# Minibinder design against a Chloroflexota cofactor biosynthesis domain

The target was a dinitrogenase iron-molybdenum cofactor biosynthesis domain-containing protein from a Chloroflexota bacterium.

Target sequence: MNSRLRKMRIVFGSNDGENIVPDHMGTAEHFYIFDLFEDGSSLLVEKRGNTSPEEEEGVHGDVKKLAVAINIFEDCDVVLGRRGSPNFVRMRDNTGFQPVVTRVASFDGAMSGLARSFDEIFALVERRKRGERPSDIPIVGRGG

Starting binder: SERKEFAKAIEKFLKRLGKYNPKEKKKYDELIKEIKEVGNSDDEESEKKFKKIVKKVLKLIKFL

Computed backbone of the complex, before any changes:
Amino acid sequence: MNSRLRKMRIVFGSNDGENIVPDHMGTAEHFYIFDLFEDGSSLLVEKRGNTSPEEEEGVHGDVKKLAVAINIFEDCDVVLGRRGSPNFVRMRDNTGFQPVVTRVASFDGAMSGLARSFDEIFALVERRKRGERPSDIPIVGRGG
Amino acid sequence: SERKEFAKAIEKFLKRLGKYNPKEKKKYDELIKEIKEVGNSDDEESEKKFKKIVKKVLKLIKFL
């Protein structure tokens, strides 16, 4: 992987690591974080748990969950989901994230779609980093 | 302490949310006030309050 290429950091929720959850990202067992590079290559950066306090006893679970959420909020560029929901509109209007909708469930298909639209989405991400709040919510992954 | 550092991170985060969601800014400002109080104390009562604030903030960010 050539770190000098332009890249976007993508987060999505998944229960199996292969398919993006159909509902709100907050229902996913894990968050997956990838770097997508302008040449179409990608790299898994991190798989973060979003699950059960039972795995992290008591109060420590809530603290860790919030720390993960804050880091996602500040660390990631794009939130990838399967449906344009009211939560995506709130995210668009209230955060620095660029929401993107995929019409295909598979991670591979969605990332291919993102790669084909890299320049368009990267431009939106850069506008958000400059403090703009574009209203666009791109749709990728035109399956069949 | 770690609580004090994390309390500052939460405060910064809530200030950002208030910029993006003015209708809820009053609620966020109240939470910021609460988190500042517990960040300046290290007793057991403050730790319980801190954990309750963490749960409140988690509910606010359910859009993630």

Every structure and every verdict on binding here was computed, not measured.

## The C-terminal loop and nearby surface charges

The first mutant was K62G, at a binder loop lysine that only grazed target H24. The predicted effect was large and positive, and the swap was kept. The G62 backbone hydrogen-bonded to target N87, while binder L17, N21 and Y28 gained contacts along target D93–T95. Glycine's flexibility may have let the binder settle more closely.

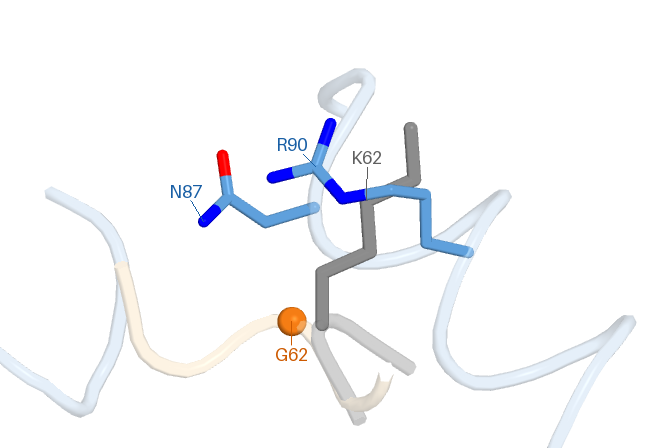
K62G near target N87 and R90, with the old binder laid onto the new pose (old side chain gray, new residue orange, target residues blue). These views use one predicted model apiece and draw its polar contacts as dashes; the text goes by what most predictions agree on, which may be fewer bonds.

R16K changed a helix 1 arginine that lay against target E74 and formed a salt bridge with it. Predicted binding was about level with the best design so far, so arginine stayed. Lysine kept the salt bridge, suggesting that either positive residue could serve.

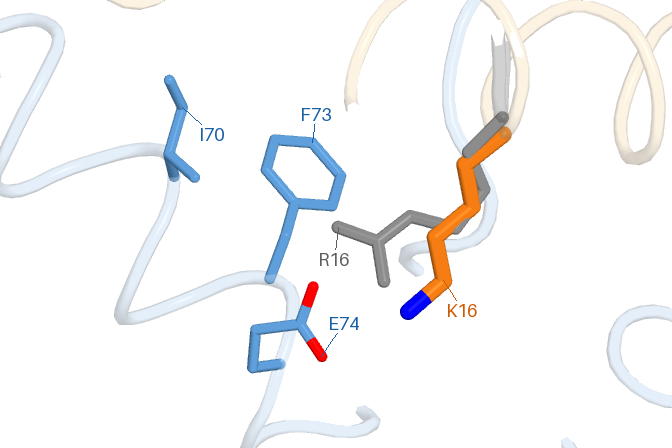
R16K beside target I70, F73 and E74.

In helix 3, K59R altered a residue whose backbone hydrogen-bonded to target R90. The predicted effect was neutral, and the swap was dropped. The bond persisted, presumably because it did not involve the binder's side chain.

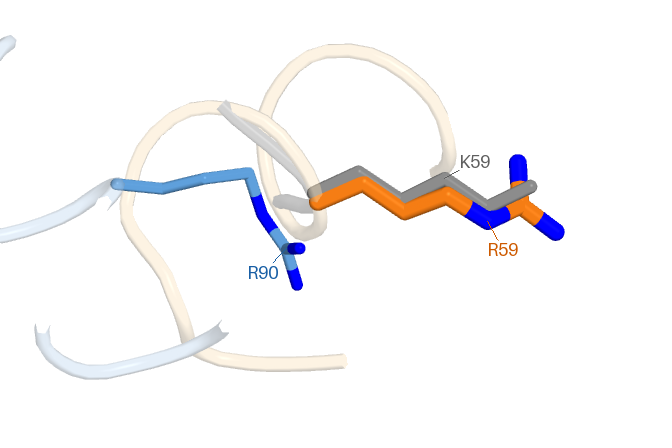
K59R beside target R90.

## The face against the target's V63–L66 helix

F6M/K51D replaced a helix 1 phenylalanine resting on target V63, L66 and A67, and a helix 3 lysine touching target V59. This mutant was expected to be a stronger binder, and both swaps were carried forward. The new residues kept those partners, while binder F63 lost target F73. The contacts did not explain the gain.

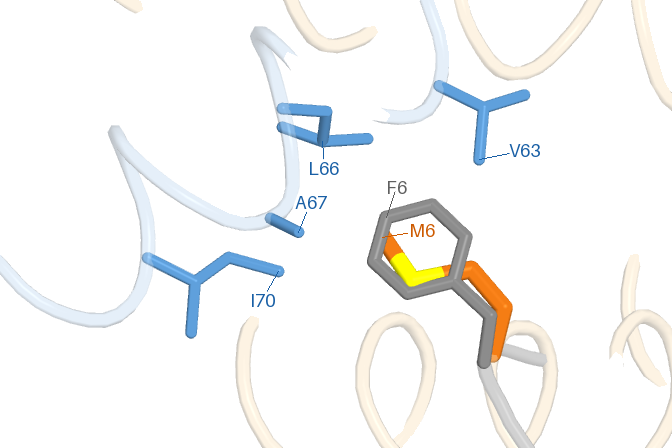
F6M among target V63, L66, A67 and I70.

Next came V54A/L60Q. The valine had sat against target D62, V63 and L66, and the leucine had touched target N94 and bonded to it through the backbone. The predicted effect was positive, making this the best design so far. Both positions held their contacts. Binder F50 reached target V63, and binder D51 gained target H60 and a hydrogen bond to the target G61 backbone, although binder K55 lost its salt bridge to target D62. The smaller alanine may have let helix 3 sit closer, but neither swap was tested alone.

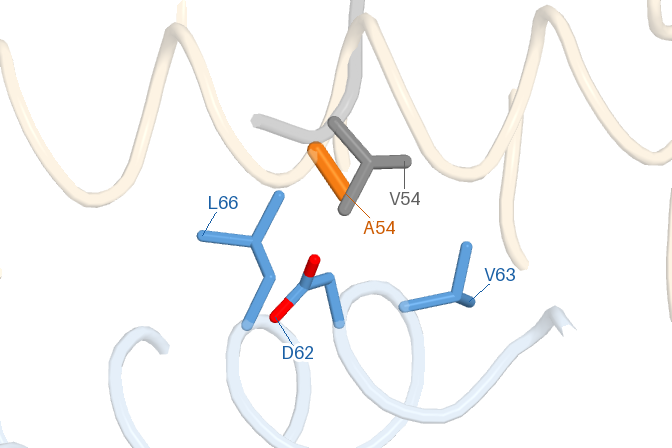
V54A facing target D62, V63 and L66.

## The flanks of helices 1 and 3 and the adjoining loop

Y20F/A54K changed that alanine, still against target D62, V63 and L66, and a tyrosine that touched target T95 and G96 and made a backbone hydrogen bond to target R133. A far weaker binder was expected, and the pair was discarded. F20 lost the hydrogen bond, K54 lost target D62, and the recent gains at binder F50 and D51 vanished. That reversal suggested crowding by lysine, though Y20F may have contributed.

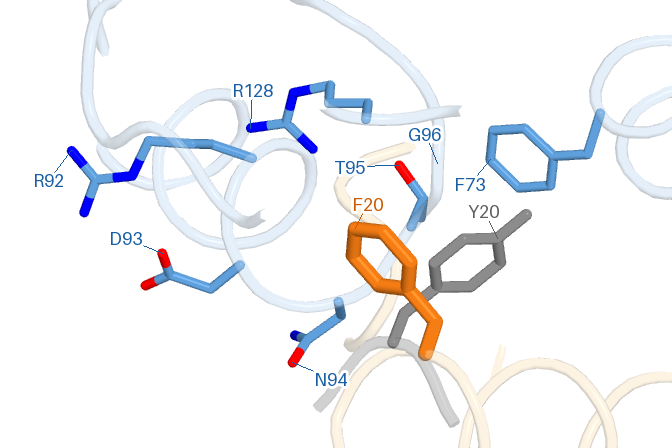
Y20F near target F73, N94, T95 and G96.

In R16N/V57R, the original arginine had paired with target E74 and the valine had leaned on target L66. The predicted effect was strongly negative, so neither swap was kept. N16 only brushed target E74, while R57 stayed on target L66. Losing the salt bridge or placing a charge against leucine could have been responsible, despite a new bridge from binder K12 to target E74.

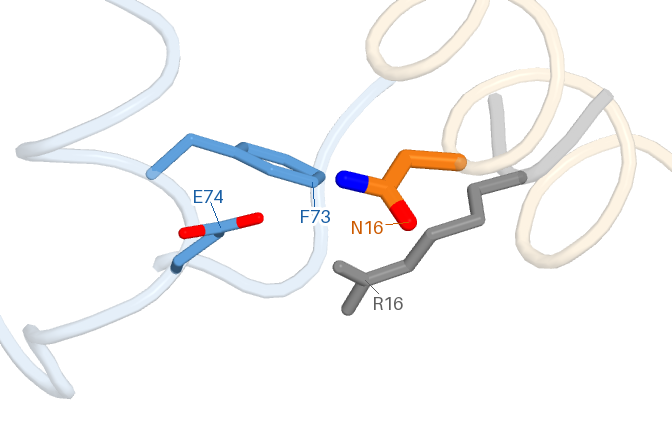
R16N beside target F73 and E74.

Q60T/F63R replaced a glutamine contacting target N94 and a loop phenylalanine nestled among target M25, G26, F31, A69 and I72. The mutant was expected to be a much weaker binder and was set aside. It could not be placed reliably on the target. Arginine probably suited the largely hydrophobic pocket poorly, though its effect could not be separated from the threonine's.

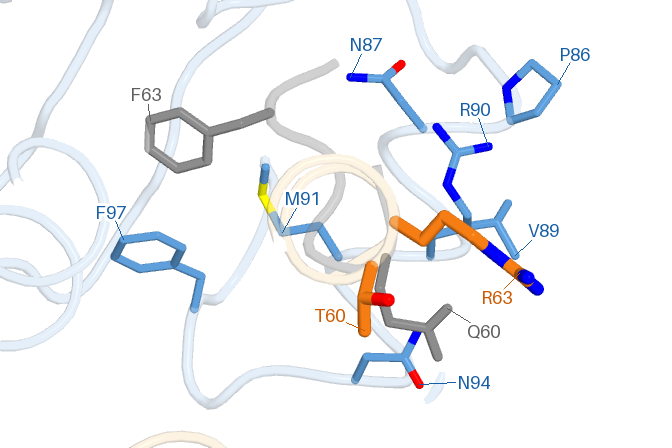
F63R and Q60T laid onto the earlier design's pose, near target N87, R90, M91, N94 and F97.

K48L changed a helix 3 lysine with no lasting contact on the target. Predicted binding hardly moved, and lysine remained. The leucine reached target V59, but this peripheral contact apparently added little.

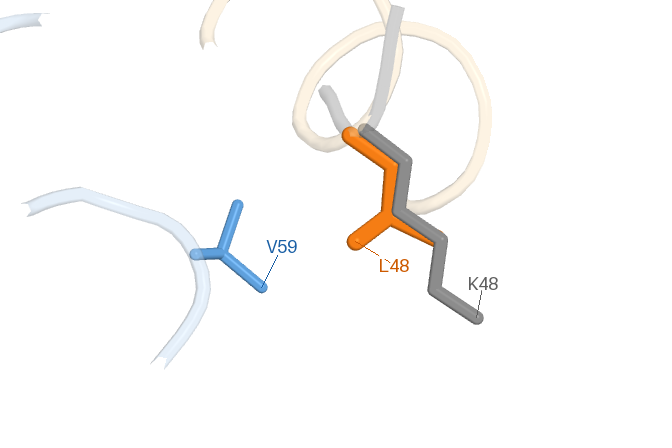
K48L beside target V59.

R16E/V57F again replaced the arginine paired with target E74 and the valine on target L66. A large negative effect was predicted, and both swaps were dropped. E16 found no stable partner and may have been repelled by target E74. F57 still touched target L66, but binder M6, Y20 and N21 lost contacts, perhaps because the bulky ring disturbed the fit.

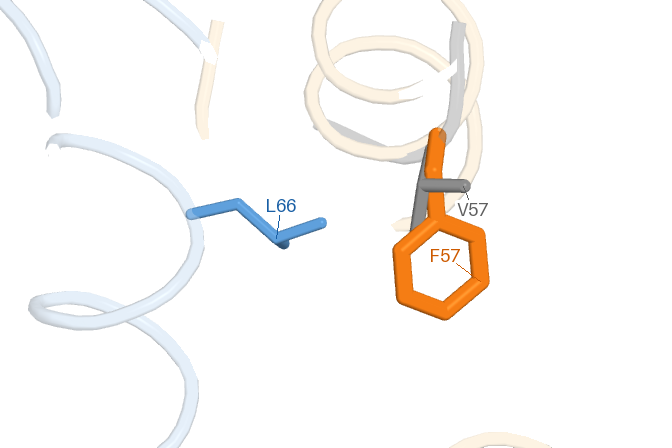
V57F against target L66.

I61Q exchanged an isoleucine at the end of helix 3 that rested on target T95. This swap alone was expected to give a far weaker binder, and it was rejected. No dependable bound arrangement emerged, suggesting that a hydrophobic side chain here supported the interface or the binder's own fold.

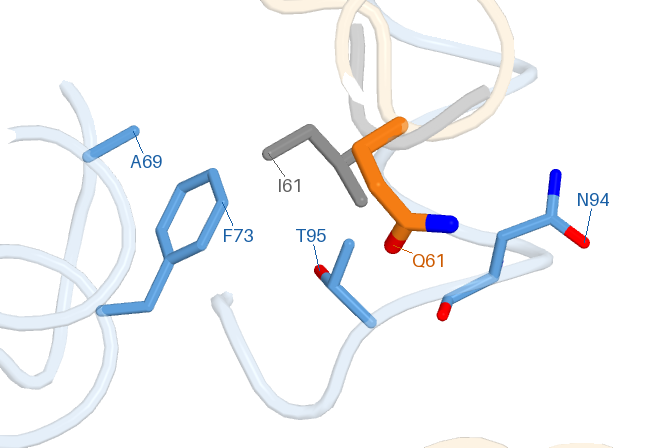
I61Q near target A69, F73, N94 and T95.

F13Y/E47W altered a phenylalanine lying on target I70 and F73, and a glutamate that touched target V59 and hydrogen-bonded to target H60. The predicted effect was sharply negative, and the best design so far stood. Y13 lost target F73, while W47 touched target H60 without the bond. A hydroxyl in a hydrophobic patch, the lost bond, or both may have been the cause.

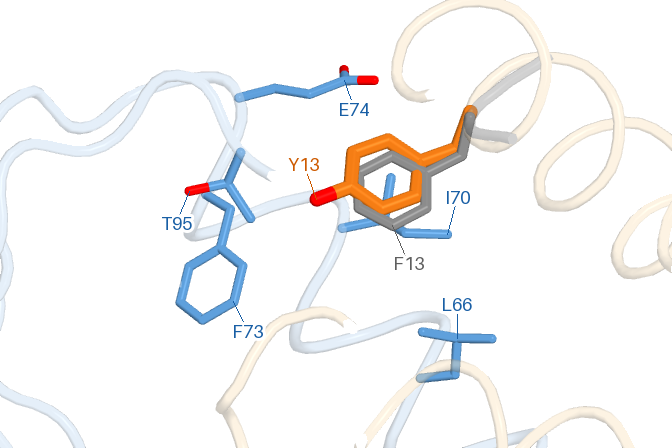
F13Y among target L66, I70, F73, E74 and T95.

D51W/L58M replaced an aspartate hydrogen-bonded to the backbone of target G61, D62 and V63, and a leucine against target D62, K65 and L66. The mutant was expected to be a weaker binder and was not kept. The binder shifted, putting W51 on target H60, V63 and K64, and M58 on target L66, A67 and I70. Aspartate had probably capped the start of the target helix despite the like charge of target D62, a role tryptophan could not fill. The methionine's share remained unknown.

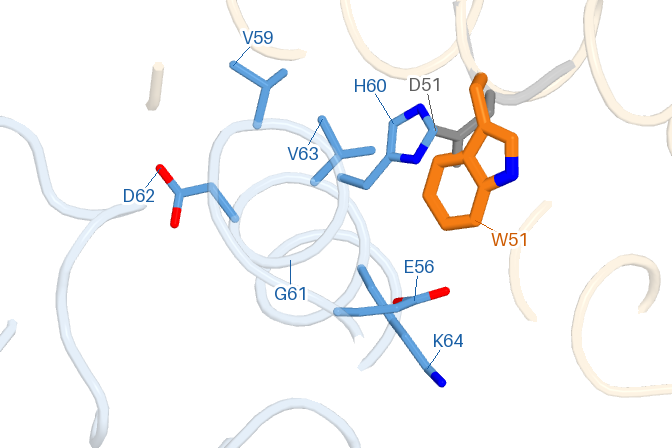
D51W beside target V59 through K64.

## The polar rim

K59E reversed the charge of the residue whose backbone bonded to target R90. The predicted effect was negligible, so lysine stayed. As with K59R, the bond survived, suggesting that side-chain charge mattered little here.

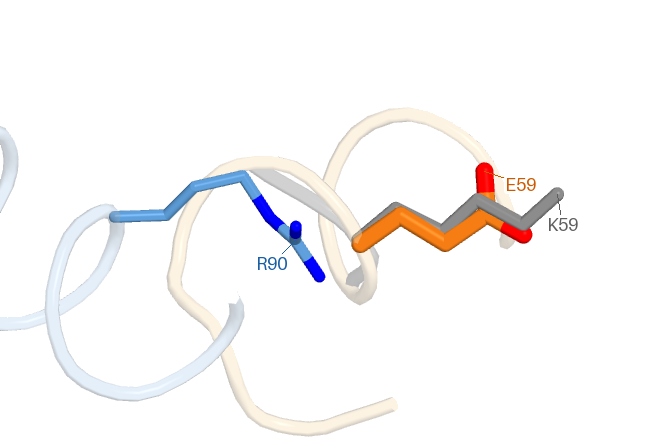
K59E beside target R90.

A9K/Y28F changed a helix 1 alanine and a helix 2 tyrosine that only skimmed target I70 and N94, respectively. A stronger binder was expected, and both swaps were adopted. K9 hydrogen-bonded to target N71, and F28 settled against target N94. Either gain may have outweighed the contacts lost by binder N21 and Q60.

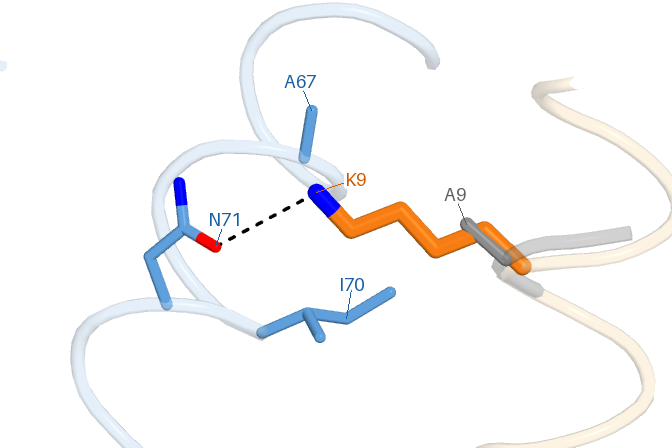
A9K near target A67, I70 and N71.

L64S replaced the terminal leucine, which touched target G26 and made backbone hydrogen bonds to target H24 and R90. Predicted binding was essentially unchanged, and leucine was retained. Serine kept only the bond to target R90, and binder G62 lost its bond to target N87. New packing of binder K59 and F63 against target R90 and M91 may have compensated.

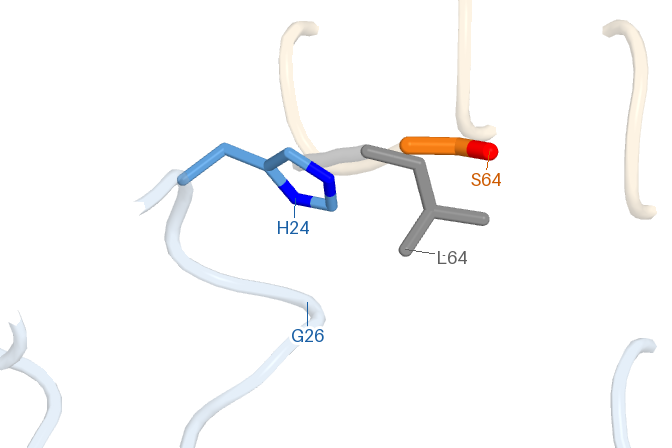
L64S beside target H24 and G26.

## The whole interface

The best design overall carried F6M/A9K/Y28F/K51D/V54A/L60Q/K62G. It was expected to be a far stronger binder than the start, and its interface was predicted with confidence.

Final binder: SERKEMAKKIEKFLKRLGKYNPKEKKKFDELIKEIKEVGNSDDEESEKKFDKIAKKVLKQIGFL

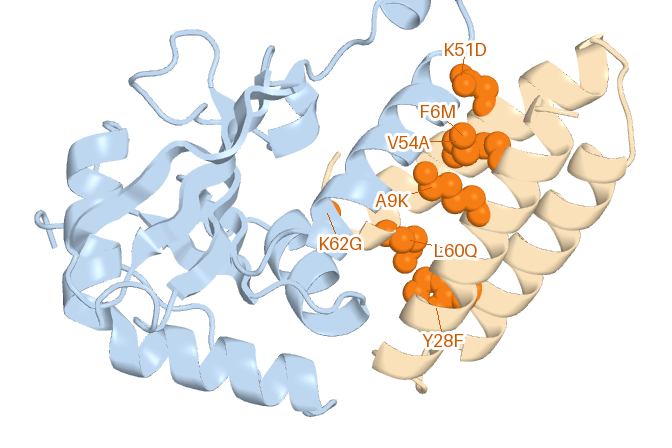
The final complex, with the target pale blue, the binder pale orange and side chains that differ from the start as orange spheres.

The predictions favored a hydrophobic center: binder F13 on target I70 and F73, binder I10, V57 and L58 on target L66, binder I61 on target T95, and binder F63 in the pocket around target M25 and F31. Around it, they favored glycine at binder position 62 and, on evidence from paired swaps, a small residue at 54, a backbone-bonding aspartate at 51, a hydrogen-bonding lysine at 9 and phenylalanine at 28. Either arginine or lysine suited position 16, although in the final model R16 lay against target F73 without its earlier salt bridge. Binder positions 48, 59 and 64 tolerated the swaps tried.

The clearest thing to avoid, by these predictions, was polar glutamine at binder position 61. Paired swaps also argued against bulk at 51, 54 or 57, a charge at 63, a hydroxyl at 13, removing the positive charge at 16, and losing the hydrogen bonds made by binder Y20 and E47.